Client: How does a small binder grip a surface where exposed hydrophobic side chains sit among glutamines, histidines and acidic groups? My target is a putative pre-16S rRNA nuclease from Bifidobacterium.

The target sequence: MVWLGVDLGDARVGLALSDPELTLAHPAGNVRVYGDSFQALDEVIDVIEDESVEHVVIGLPLMLDGTEGKSAKKARRWASNLTTRIQRLIDDGEIALDRVPRVTLLDERLTTVSAHRQLQEAQISGRKHRPIVDQQSAVVILQSALDGRG

The starting minibinder, 63 residues long: MSKEAKKFFKFEKKKFEIKRKAKIKEIKNDKSLSKKEKEKKLKYYEDLTDELNEFEKEALEEQ

Consultant: Its two helices have to cover the greasy patches while leaving the polar groups with partners or water. All structures here, and all judgments of stronger, weaker or unchanged binding, are computed rather than measured.

Client: Assume F to W at position 8 of the binder is introduced. Is binding predicted to drop?

Consultant: No, it's predicted to rise. In helix 1, F8 rests against target T112, V113, H116, Q136 and V140. W8 occupies much the same site, reaches target S137 and hydrogen-bonds to T112. A larger ring with an NH donor plausibly suits this partly polar pocket. W8 is carried forward.

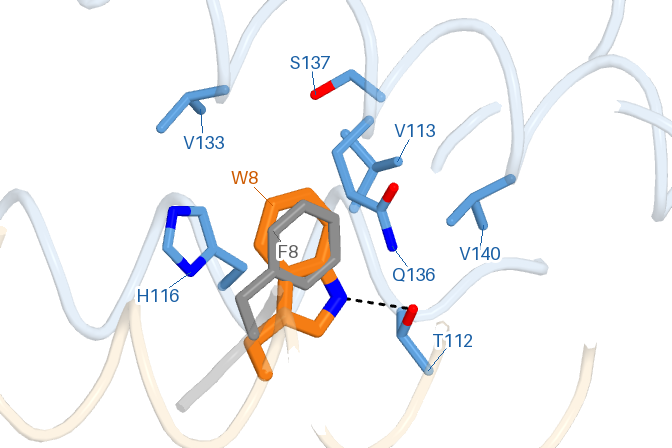
F to W at position 8, with the old side chain gray, the new one orange and target residues, including T112, H116 and Q136, blue. The close-ups each come from a single predicted structure, whose polar contacts are dashed; the text goes by what most predictions agree on, which may be fewer bonds.

Client: What does W to L at position 8 do to binding?

Consultant: It weakens predicted binding. L8 lies against target A115, H116 and L119, giving up the hydrogen bond to T112 and the contacts with V113, Q136 and S137. Binder A5 picks up target L119, apparently too little to compensate. W8 stays.

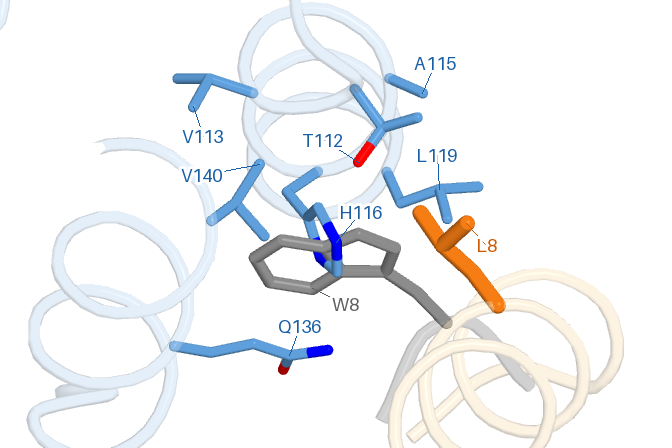
W to L at position 8, near target T112, A115, H116 and L119.

Client: My colleague thinks the mutant with K to M at position 13 binds more poorly than the best design so far. Is that true?

Consultant: No, predicted binding is comparable. Either side chain on helix 1 only grazes target Q136. A like-charge approach between binder E26 and target E21 disappears without evident benefit. K13 remains.

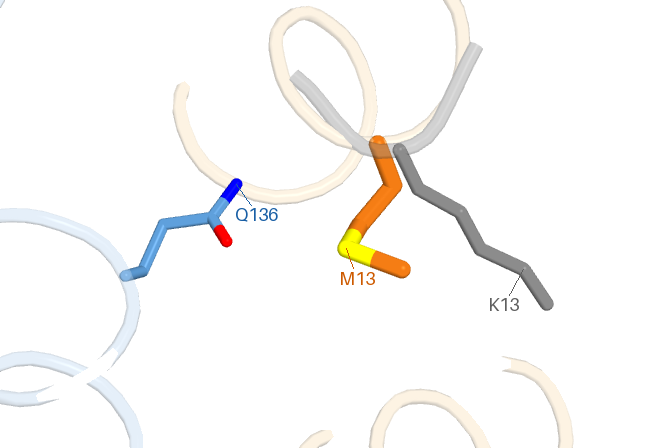
K to M at position 13, beside target Q136.

Client: Is the interaction likely to be reinforced by F to M at position 9 together with E to I at position 62?

Consultant: No, it's predicted to be left as is. In helix 1, M9 keeps the contact F9 has with target Q136 and adds I132. In the terminal loop, I62 loses the backbone hydrogen bond between E62 and target R130. These may cancel, or both may matter little. Neither substitution is kept.

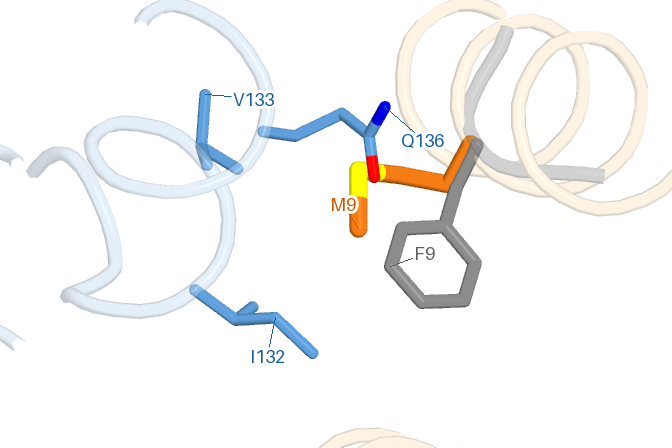
F to M at position 9, near target I132, V133 and Q136.

Client: Verdict on K to E at position 23?

Consultant: Strongly detrimental, by prediction. K23 on helix 1 forms a salt bridge with target E21, and the mutant cannot be placed reliably on the target. Reversing the charge presumably turns attraction into repulsion at this acidic loop. K23 stays.

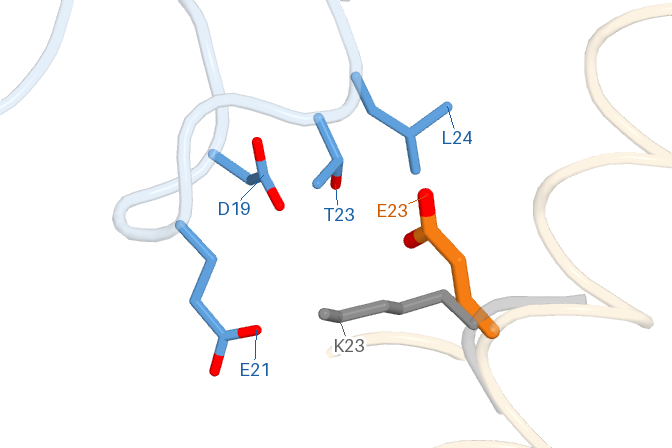
K to E at position 23, overlaid on the earlier design's pose, near target D19, E21 and L24.

Client: Could you say whether the binder attaches better after A to T at position 5?

Consultant: Yes, it's expected to attach better. A5, early in helix 1, scarcely reaches target H116 and Q120. T5 hydrogen-bonds to both and rests against H116, so its hydroxyl seems to supply a partner that a methyl group cannot. T5 joins W8 in the best design so far.

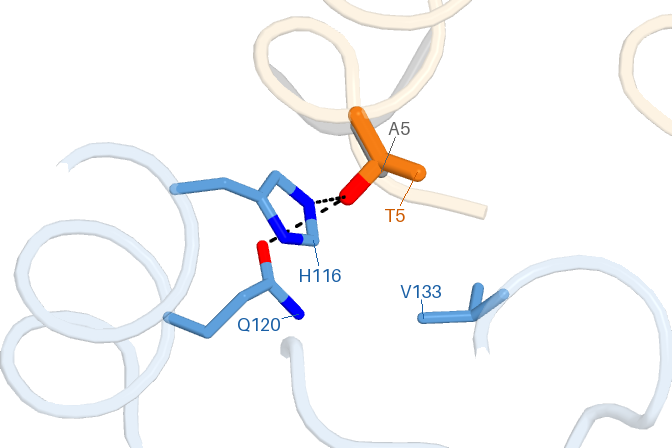
A to T at position 5, near target H116 and Q120.

Client: Assume E to D at position 4 is introduced. Is binding predicted to drop?

Consultant: No, it's predicted to stay level. Both acids touch target L119 from helix 1, so the shorter reach appears to cost little. E4 is retained.

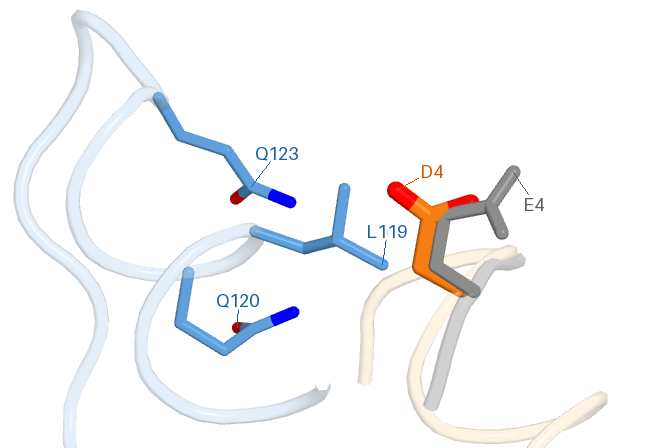
E to D at position 4, near target L119, Q120 and Q123.

Client: What does E to Y at position 51 do to binding?

Consultant: Nothing notable; predicted binding holds steady. E51 on helix 2 only brushes target H26. Y51 leans on target P27 and hydrogen-bonds to its backbone, but binder F55 loses contact with target Q136, perhaps offsetting the gain. E51 stays.

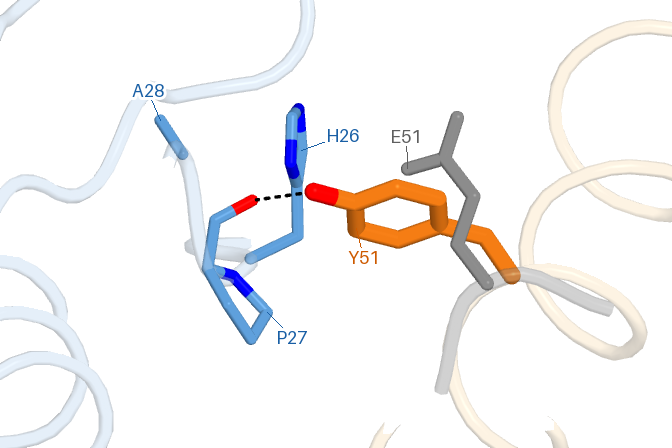
E to Y at position 51, near target H26 and P27.

Client: My colleague expects E to I at position 62, on its own, to bind more poorly than the best design so far. Do you agree?

Consultant: No, computed binding is comparable. In this design E62 barely meets target R130, and I62 has no lasting partner, so little seems at stake. The substitution is set aside.

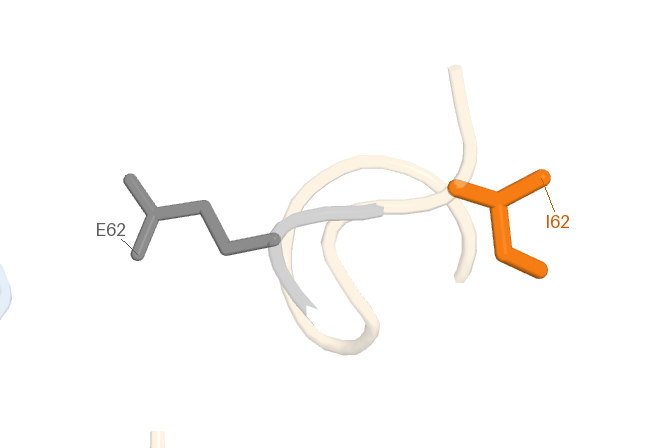
E to I at position 62, with the old binder overlaid on the new pose and no target residue close enough to draw.

Client: Is the interaction likely to be reinforced by K to R at position 41?

Consultant: No, it's expected to stay as it is. Either residue forms a salt bridge from helix 2 to target E21, suggesting that the positive charge matters more than its shape. K41 remains.

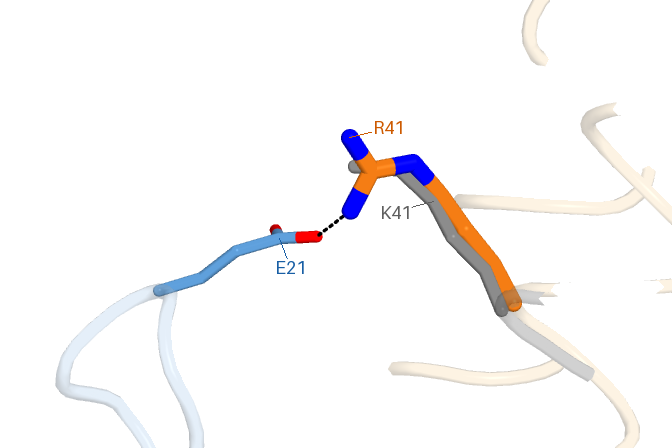
K to R at position 41, beside target E21.

Client: Verdict on Y to H at position 45?

Consultant: Predicted to be highly detrimental. Y45 on helix 2 hydrogen-bonds to target D19 and nestles against D19 and L24. The mutant has no dependable bound arrangement. The shorter histidine probably cannot provide the same reach and packing. Y45 stays.

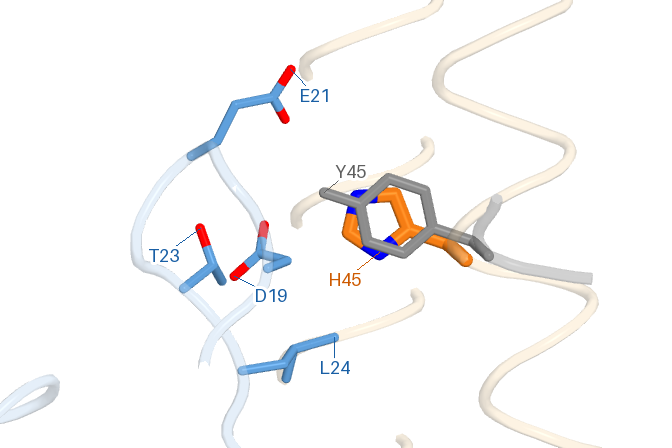
Y to H at position 45, near target D19 and L24.

Client: Does the binder attach better than before after R to H at position 20?

Consultant: Yes, in the prediction it does. Both side chains lie against target L24 from helix 1, and elsewhere binder L52 regains its starting contact with target P27. A compact ring might let the helices settle better, but the local contacts don't explain the gain. H20 is carried forward.

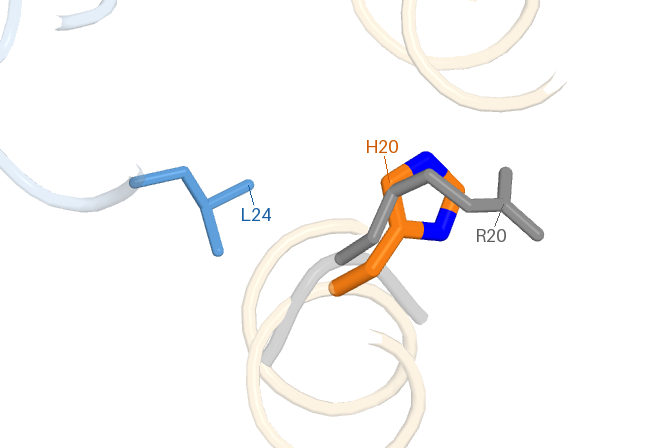
R to H at position 20, beside target L24.

Client: Assume F to L at position 11 is introduced. Is binding predicted to drop?

Consultant: No, it's predicted to stay level. F11 on helix 1 sits against target T112, while L11 hardly reaches it. That contact appears dispensable, though F11 is kept.

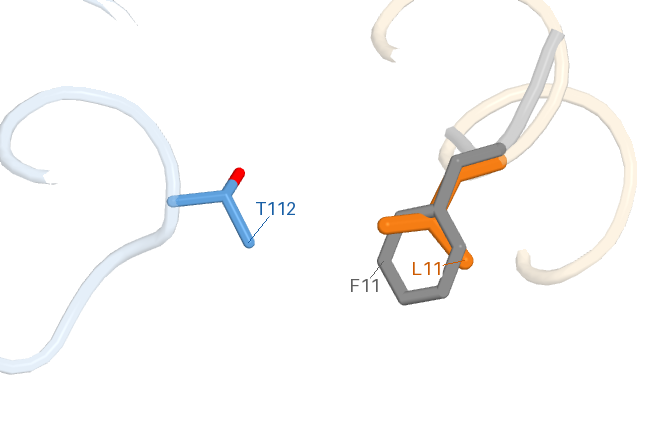
F to L at position 11, beside target T112.

Client: What do Y to H at position 44 and Y to L at position 45 do together?

Consultant: They greatly weaken predicted binding, leaving no trustworthy model of the complex. Binder Y44 covers target D19 and P20, while Y45 touches L24 and hydrogen-bonds to D19, which a leucine side chain cannot do. The earlier histidine mutant suggests that losing Y45 could suffice, but neither substitution is isolated here. Both tyrosines stay.

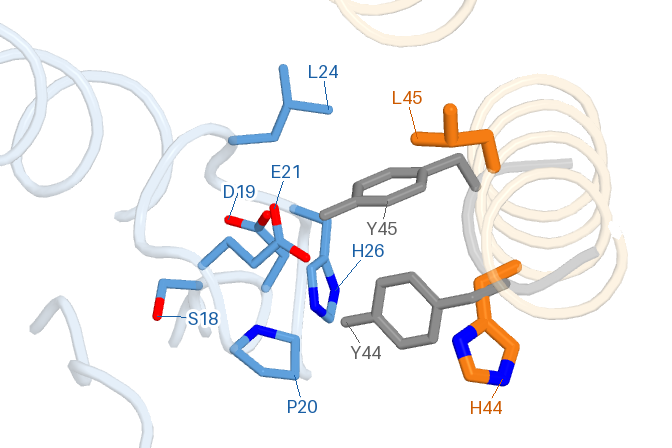
Y to H at position 44 and Y to L at position 45, overlaid on the earlier design's pose, near target D19, P20 and L24.

Client: Is my colleague right that the mutant with W to N at position 8 binds more poorly than the best design so far?

Consultant: Yes, it's predicted to bind far more poorly. N8 merely skims target H116, abandoning the pocket and the hydrogen bond to T112. Binder T5 also loses its hydrogen bonds, and binder F11 its contact with T112. Polarity without bulk seems insufficient here. W8 stays.

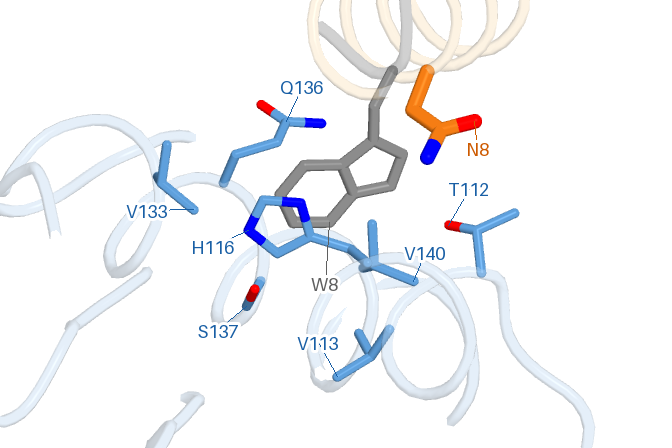
W to N at position 8, near target T112, V113, H116 and Q136.

Client: Is the interaction likely to be reinforced by W to L at position 8, now that the binder has T5 and H20?

Consultant: No, it's predicted to be severely undermined. L8 again shifts toward target A115 and L119. Binder E4 gains contact with L119, but T5 loses its hydrogen bond to target H116, which may explain the larger penalty this time. W8 is retained.

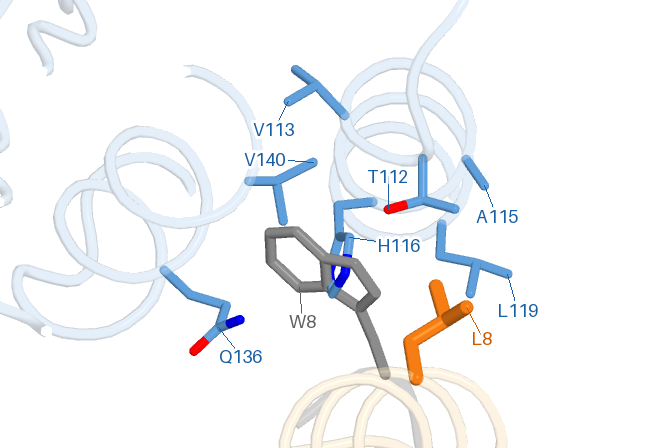
W to L at position 8, among target T112, A115, H116 and L119.

Client: Verdict on T to L at position 49 combined with E to I at position 62?

Consultant: Predicted to be strongly beneficial. Neither T49 nor L49, in helix 2, steadily touches the target, and I62 gives up a faint contact with target R130. Binder E58 newly meets target I132, but the contacts don't account for so large a gain. The substitution at 62 alone is neutral in an earlier design, which points to L49 or the combination. Leucine favors helices more than threonine does, a possible reason, but no mutant isolates it. Both are kept.

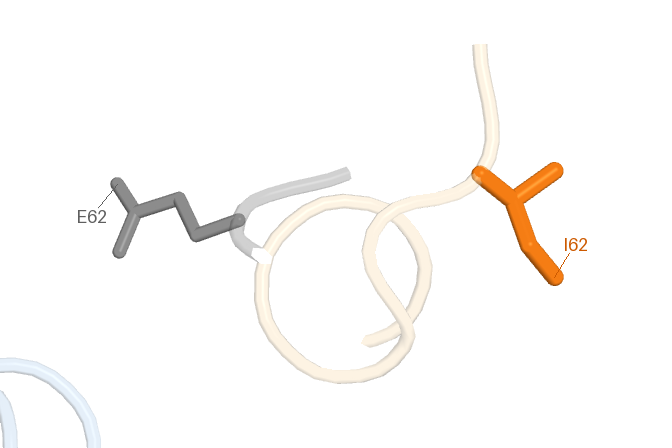
E to I at position 62, with the old binder superposed on the new pose and no target residue near enough to show.

Client: Which design is best overall?

Consultant: That last mutant, carrying T5, W8, H20, L49 and I62. It is predicted to bind far better than the start, with a confidently modelled interface.

Its sequence: MSKETKKWFKFEKKKFEIKHKAKIKEIKNDKSLSKKEKEKKLKYYEDLLDELNEFEKEALEIQ

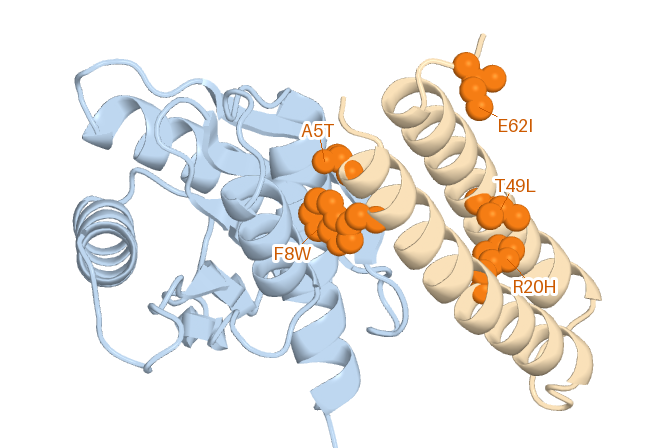
The final complex, with the target pale blue, the binder pale orange and side chains that differ from the start as orange spheres.

Client: So what does this target want from a binder?

Consultant: Against the target's helices, the predictions favor a large aromatic hydrogen-bond donor at binder position 8, reaching T112, and a small hydroxyl side chain at 5, pairing with H116 and Q120. At the target's acidic loop, they favor tyrosine at binder position 45 for D19 and L24, and positive charges at 23 and 41 for E21, with K or R serving at 41. They also favor binder H20 beside target L24, and binder L49 together with I62, for less clear reasons.

Binder positions 4, 11, 13 and 51 tolerate the substitutions tried without benefit. The predictions argue against shrinking W8, replacing Y45 or putting an acid at 23.